Designing a nanobody against a MIP18 family-like protein

The target is a MIP18 family-like domain-containing protein from Alphaproteobacteria, possibly just one domain of it, and the binder is a nanobody of 122 residues. All structures and binding effects here are calculated, not measured, and may be mistaken.

Target sequence: MTEQAPPLEGTPLIAPSSTEHPLYDSVVEACRSVYDPEIPVNIYDLGLVYTIRIDDEGAVDVTMTLTAPGCPVAGEMPGWVAAAIEPLPGVKQVDVDLTWEPQWGMEMMSDEARLELGFM

Starting design: QVQLQESGGGLVQAGGSLRLSCAASGNILNFFLVGWYRQAPGKEREFVASILRNGMLLYADSVKGRFTISRDNAKNTVYLQMNSLKPEDTAVYYCAVGKPERGVRYTLEHYWGQGTQVTVSS

Predicted complex (target, then binder):
């Protein structure tokens, strides 16, 4: 049995985010299907997803970061996120923005992810 | 540039099976994903299944457990095995490749084939 994470777990910067949109939970689950190539944690629980905005027409705009800006493999992750969200029913368009502000740090991980990786 | 050739569509009775093929004339592994979409009359095009370059598989909920996407890298071909077909699966099925736009903003851009008709009779 898995207990649901606290509200701030894996979502350090979800404002402004469309948390009340009917598609929001589905988009979060799509983000949880995407894993960092070097850290065995999905990117949502890793704290890499900063905002999720969804409009009334089904356009999804995600702002995210990477754990390190210079990794060539990690540069594909925004595309992995877009590919995971695009097929969701009701989604008409997906744009994923890469940002470096704020810089990501390990403190942005969910408590569950930090425990799983042995940082607690 | 890549050219996509779909095949395998046709008429089948409910409960039957079909296998769709998408053969690419270019280097299919240079694309971020290859997938299948479908469009029924009077409806918008919808996602069916895709296989990403890294091997990740994605399926629409409506086809999970019935459809299987696979890739044969040696033949540069992607397949969609469709089992337990229902009349609701009747549509034109399109093979598509996706490329992410480079830069700070990532949007998947798709290029589509001509499509192949799948008709499932009751």
């Amino acid at each position: 049995m898995t207990e649901q994470a606290p509200p701030l777990e894996g979502t350090p910067l979800i404002a402004p985010s469309s948390t009340e949109h009917p598609l929001y939970d589905s988009v979060v689950e799509a983000c949880r299907s995407v894993y960092d190539p070097e850290i065995p944690v999905n990117i949502y629980d890793l704290g890499l997803v900063y905002t999720i905005r969804i409009d009334d027409e089904g356009a999804v705009d995600v702002t995210m970061t990477l754990t390190a800006p210079g990794c060539p493999v990690a540069g594909e992750m925004p595309g992995w996120v877009a590919a995971a969200i695009e097929p969701l029913p009701g989604v008409k368009q997906v744009d994923v923005d890469l940002t470096w502000e704020p810089q990501w740090g390990m403190e942005m991980m969910s408590d569950e992810a930090r425990l799983e990786l042995g940082f607690m | 540039q890549v050219q996509l050739q779909e095949s395998g569509g046709g008429l089948v009775q409910a409960g039957g099976s079909l296998r769709l093929s998408c053969a690419a004339s270019g280097n299919i592994l240079n694309f971020f994903l290859v997938g299948w979409y479908r469009q029924a009359p009077g409806k918008e095009r919808e996602f069916v299944a895709s296989i990403l370059r890294n091997g990740m598989l994605l399926y629409a909920d409506s086809v999970k457990g019935r459809f299987t996407i696979s890739r044969d890298n040696a033949k540069n071909t992607v397949y969609l095995q469709m089992n337990s077909l229902k009349p609701e699966d009747t549509a034109v099925y399109y093979c598509a490749v996706g490329k992410p736009e480079r830069g700070v903003r990532y949007t998947l851009e798709h290029y589509w084939g001509q499509g192949t008709q799948v008709t499932v009779s009751s």

Residues are numbered sequentially along each chain, not by an antibody scheme. In the starting model, the nanobody's CDR1 and CDR2 loops cover a target helix. Binder F32 rests on target E76, G79 and W80, while L52, N54 and L58 lie against W80 or A83, and R53 forms a salt bridge with E76.

CDR3 runs along a neighboring target strand, where binder Y106 makes a backbone hydrogen bond with V96 and R105 pairs with D61, D95 and D97. From the framework, F47 meets target P87 and E44 pairs with K92. Each design below mutates the best design so far.

Design 1. Binder F32 lies on target E76, G79 and W80, R53 pairs with E76, and V104 only grazes V96 and D97. What does F32W/R53W/V104I do?

Prediction: The calculation strongly disfavors it and finds no reliable binding arrangement. Two tryptophans may crowd the helix, and position 53 loses the charge that suits E76, but the mutations cannot be judged separately. The starting design stays.

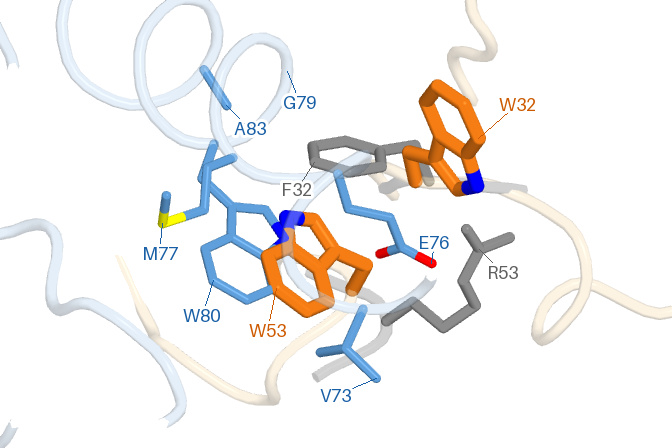
F32W and R53W, overlaid on the earlier pose near target E76, G79 and W80, with old side chains gray, new ones orange and target residues blue. The close-ups each come from a single predicted structure, whose polar contacts are dashed; the discussion ignores those that don't recur across predictions.

Design 2. F32M replaces the CDR1 ring that covers target E76, G79 and W80 with a flexible, nonpolar chain. How does it fare?

Prediction: It comes out behind in the prediction, without a dependable pose, and is dropped. In this setting, methionine may hold the helix less firmly than a rigid ring does.

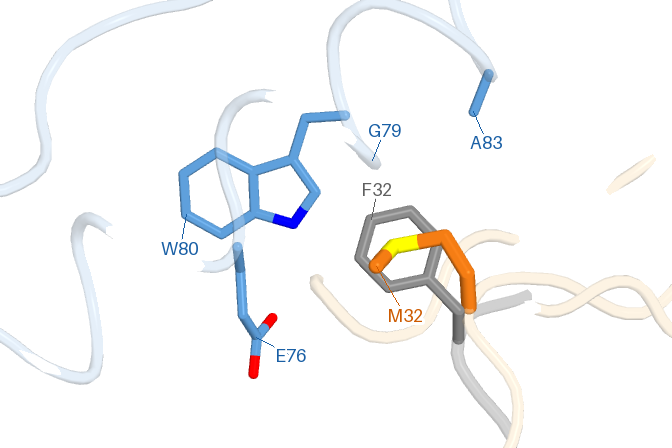
F32M beside target E76, G79, W80 and A83.

Design 3. P100 in the binder's CDR3 has no lasting contact with the target. What follows from P100L?

Prediction: The mutation is predicted to stabilize the complex and is carried forward. L100 settles against target G79. Glycine has no side chain, so leucine probably finds room to cover an exposed stretch of the helix.

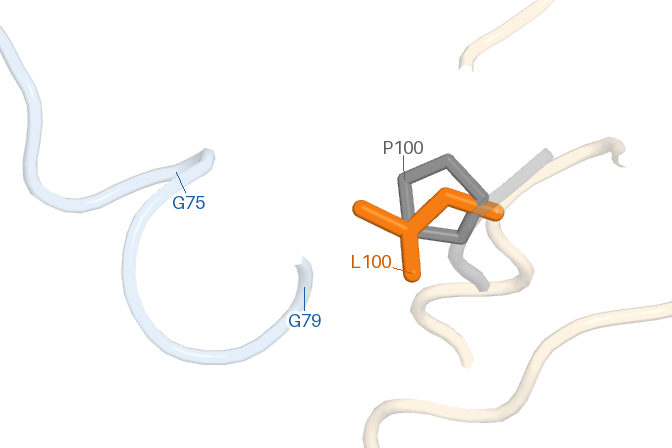
P100L near target G75 and G79.

Design 4. Binder T107 sits against D95 on the target strand. What is the effect of T107G?

Prediction: Predicted affinity decreases, so threonine stays. G107 merely brushes target V94. Removing the side chain gives up the D95 contact and may also loosen CDR3 where it follows the strand.

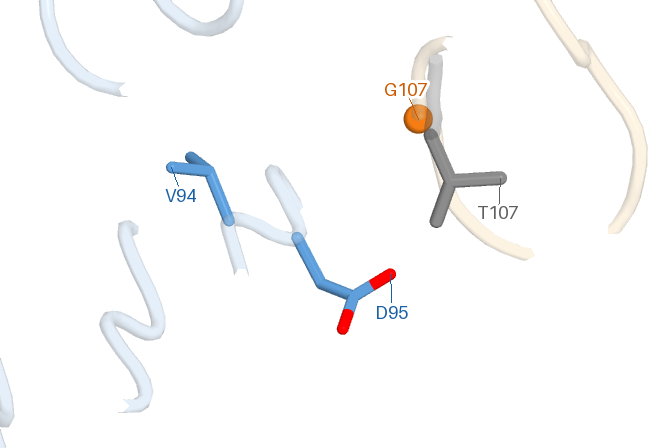
T107G with target V94 and D95.

Design 5. Binder N54 leans on target W80, while R105 forms salt bridges with D61 and D95 and touches D97. How does N54W/R105E compare?

Prediction: It falls far behind in the calculation, with no trustworthy pose, and is discarded. Glutamate would face a cluster of aspartates, making repulsion a likely cause, although the bulky tryptophan could also contribute.

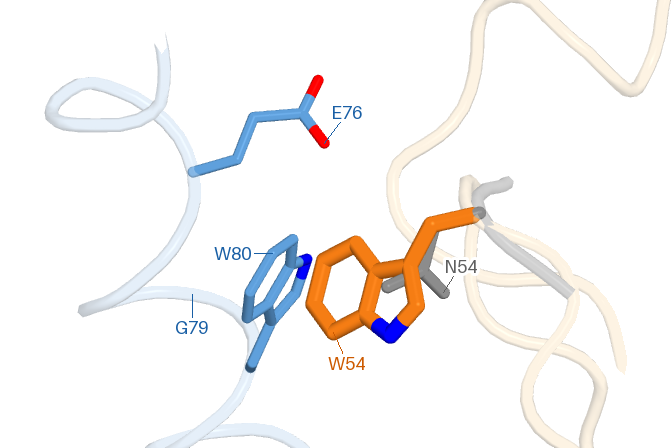
N54W, overlaid on the earlier pose near target E76, G79 and W80.

Design 6. N54A/Y106G shortens two binder side chains. N54 contacts target W80, and Y106 lies on P78 and V96, bonding to the V96 backbone. What happens?

Prediction: The pair is predicted to destabilize the complex greatly and is not kept. No convincing pose emerges. Glycine can still make backbone hydrogen bonds, so the missing ring and added flexibility are plausible causes, though N54A may share the blame.

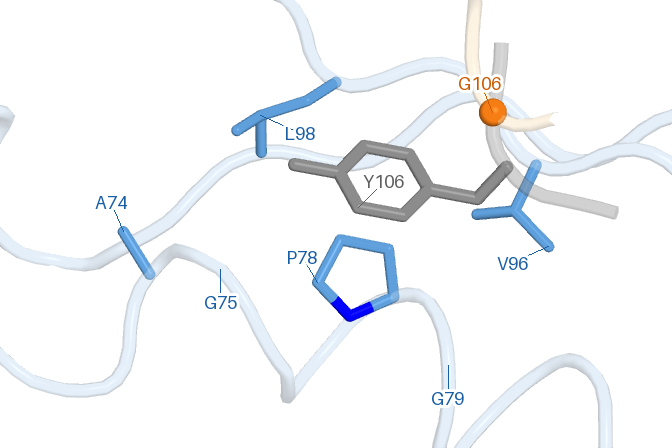
Y106G, overlaid on the earlier pose near target P78, V96 and L98.

Design 7. Binder L52 covers target W80 and A83, R102 skims G75 and E76, and Y106 rests on P78 and V96. Where does L52I/R102I/Y106A rank?

Prediction: Predicted affinity decreases sharply, the model cannot place the binder with confidence, and the mutations are dropped. Alanine is probably too small to fill the tyrosine's place between helix and strand, but either isoleucine may also matter.

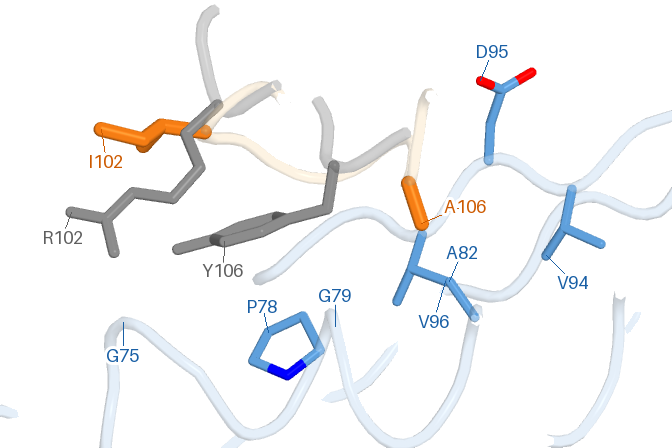
Y106A and R102I, overlaid on the earlier pose near target G75, P78 and V96.

Design 8. In the best design so far, binder H110 makes only slight contact with target E86. What does H110F change?

Prediction: The calculation favors it, and it joins P100L. F110 packs against E86. A glutamate has nonpolar carbons beneath its charged tip, and the larger, more hydrophobic ring may cover them better.

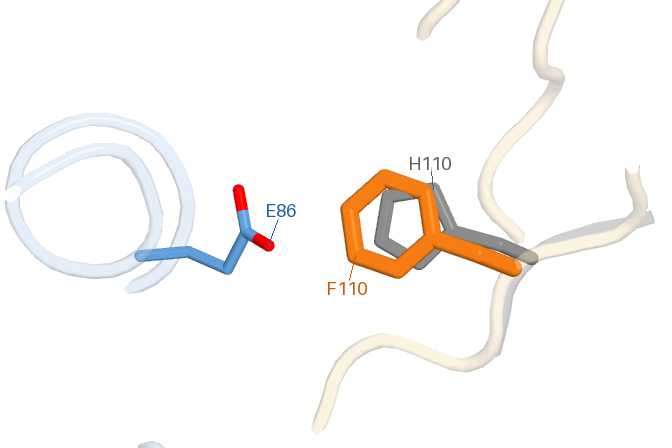
H110F next to target E86.

Design 9. Binder N54 touches target W80, and Y106 contacts P78, V96 and L98. What is the outcome of N54V/Y106H?

Prediction: This design comes out far behind in the prediction and is set aside. V54 still meets W80. H106 keeps P78, V96 and the backbone bond, even adding a hydrogen bond to the V96 backbone, but loses L98. The smaller, more polar ring may suit this nonpolar site poorly, though the contacts only partly explain so large a drop and N54V is not tested alone.

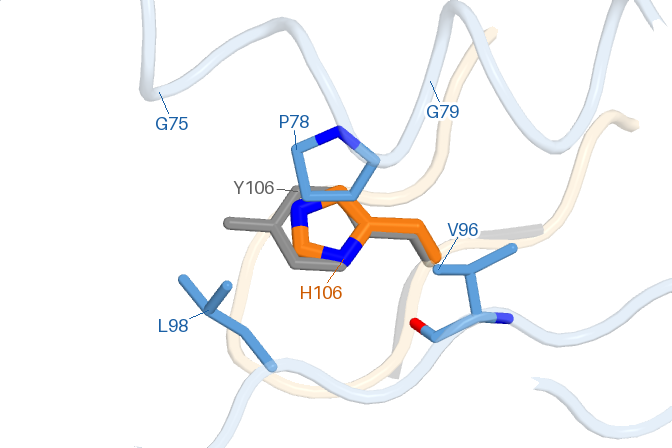
Y106H with target P78, V96 and L98.

Design 10. F32S puts a small polar residue where the binder's ring covers target E76, G79 and W80. How does the complex respond?

Prediction: The mutation is strongly disfavored by the calculation and yields no reliable pose, so F32 remains. Serine probably lacks the nonpolar bulk to cover G79 and reach W80.

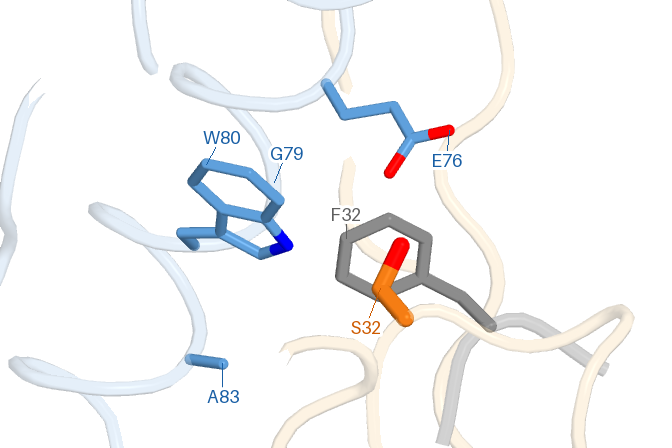
F32S near target E76, G79, W80 and A83.

Design 11. Binder L58 lies against target A83, and Y106 against P78, V96 and L98. What comes of L58V/Y106R?

Prediction: Predicted affinity decreases steeply, no pose is well supported, and neither mutation is retained. Arginine would bring a charge into a nonpolar site, while the shorter valine might fall short of A83. Their effects cannot be separated.

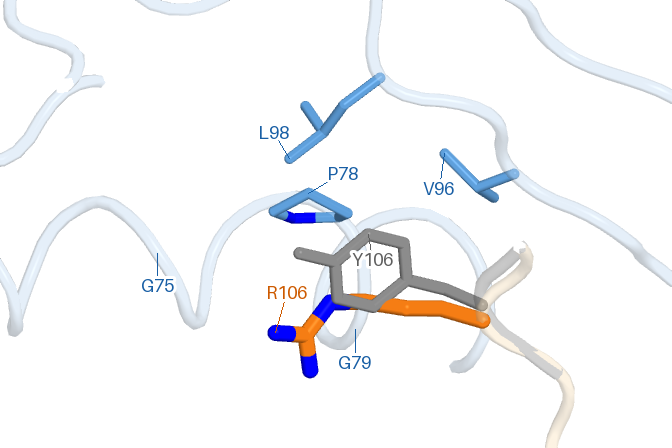
Y106R, overlaid on the earlier pose near target P78, V96 and L98.

Design 12. Binder R105 now forms a salt bridge with target D61 and lies along D95 and D97. What does the neutral replacement R105N do?

Prediction: Predicted affinity is essentially unchanged, and arginine stays. N105 loses the salt bridge but sits against D95, V96 and D97. Close contact with the strand may compensate, suggesting that a positive charge is optional here.

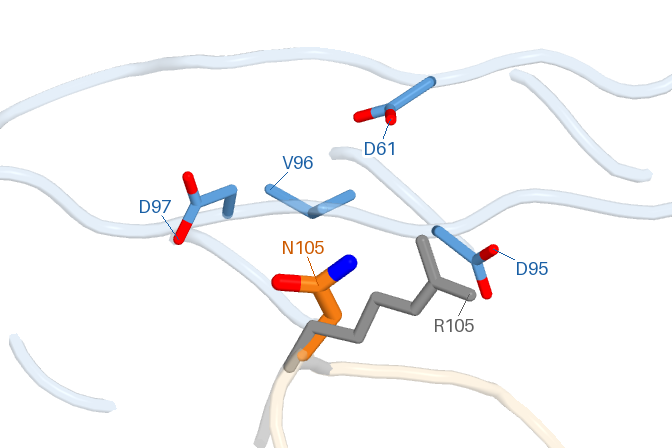
R105N with target D61, D95, V96 and D97.

Design 13. M56 in the binder's CDR2 lightly touches target S33 and W80, while R105 pairs with D61 and contacts D95 and D97. How does M56W/R105K perform?

Prediction: It is predicted to stabilize the complex and becomes the best design so far. W56 packs against target V34, W80 and A84, and K105 preserves the arginine's contacts. The broader nonpolar contact at 56 is a plausible explanation, but neither mutation is isolated.

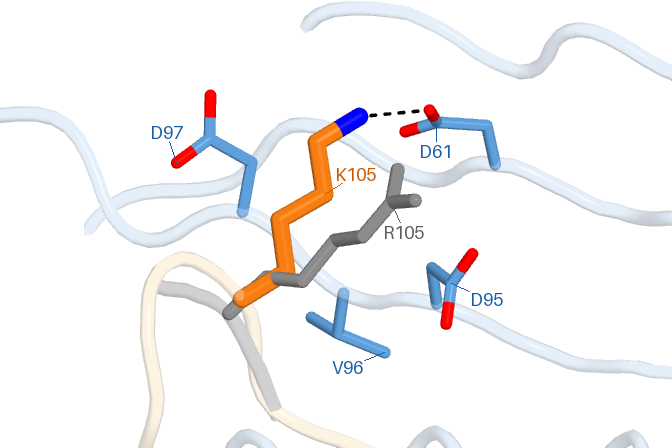
R105K with target D61, D95, V96 and D97.

Design 14. Binder F32 rests on target G79 and W80, W56 covers V34, W80 and A84, and T107 hydrogen-bonds to D95 and the V94 backbone. What about F32M/W56M/T107Y, which restores the original residue at 56?

Prediction: The combination comes out ahead in the prediction and is carried forward. M32 contacts E76, G79 and W80, and neighboring binder L33 gains a contact with A83. Yet M56 only skims S33, W80 and A84, and Y107 grazes V94 and D95 without the hydrogen bonds.

The contacts do not clearly explain the gain, though CDR1 may sit better on the helix. F32M was disfavored alone in design 2, so its effect may depend on the surrounding residues.

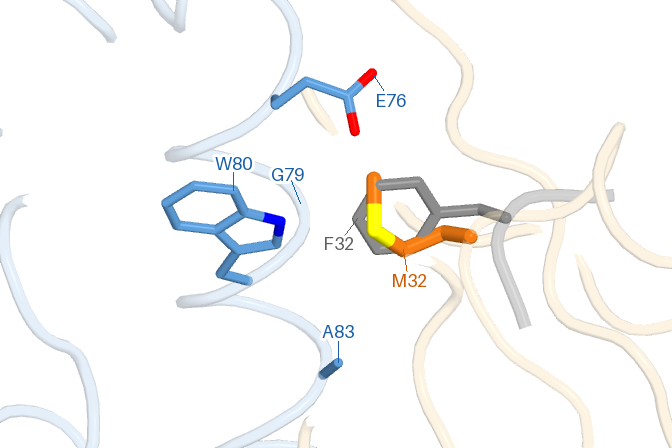
F32M against target E76, G79, W80 and A83.

Design 15. F110Y adds a hydroxyl to the binder ring that lies against target E86. What is the result?

Prediction: The calculation rates the two about equally, so F110 stays. Y110 keeps the packing and hydrogen-bonds to E86, and binder L108 also gains contact with E86. However, binder Y37 loses its own hydrogen bond to that glutamate, so one bond may simply replace another.

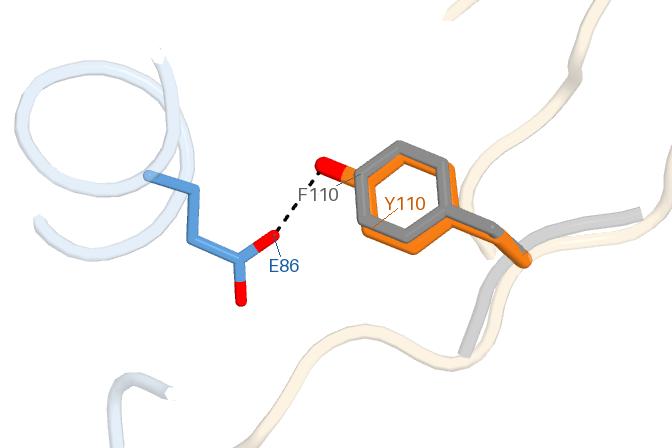
F110Y beside target E86.

The best overall is design 14, which carries F32M/P100L/R105K/T107Y/H110F relative to the start. It comes out far ahead of the starting design in the prediction, and its interface is modelled with confidence.

Final design: QVQLQESGGGLVQAGGSLRLSCAASGNILNFMLVGWYRQAPGKEREFVASILRNGMLLYADSVKGRFTISRDNAKNTVYLQMNSLKPEDTAVYYCAVGKLERGVKYYLEFYWGQGTQVTVSS

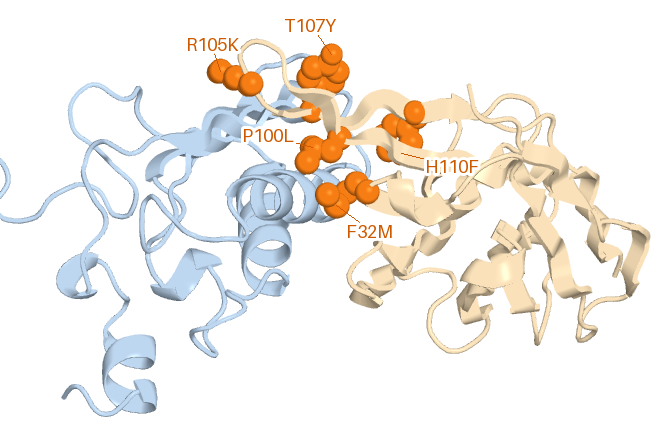
The whole final complex, with the target pale blue, the binder pale orange and side chains that differ from the start shown as orange spheres.

For this target, the predictions favor nonpolar cover of the helix around G79, W80 and A83. That means a sizeable hydrophobic residue at binder position 32 (phenylalanine, or methionine in the final setting) and leucine at 100, supported by L33, L52 and L108. Against target E86, they favor phenylalanine or tyrosine at 110. Binder R53 and E44 keep their salt bridges to target E76 and K92, and F47 stays on P87, though none is tested alone.

Along the strand, the predictions favor keeping binder Y106, with its ring on target P78, V96 and L98 and its backbone bonded to V96. Position 105, facing the target's aspartates, accommodates arginine, lysine or asparagine.

The calculations argue against serine at 32, glycine at 107 and, less directly, a negative charge at 105. Every design that replaces Y106 or N54 is also predicted to fare much worse, although each carries other mutations that could be responsible.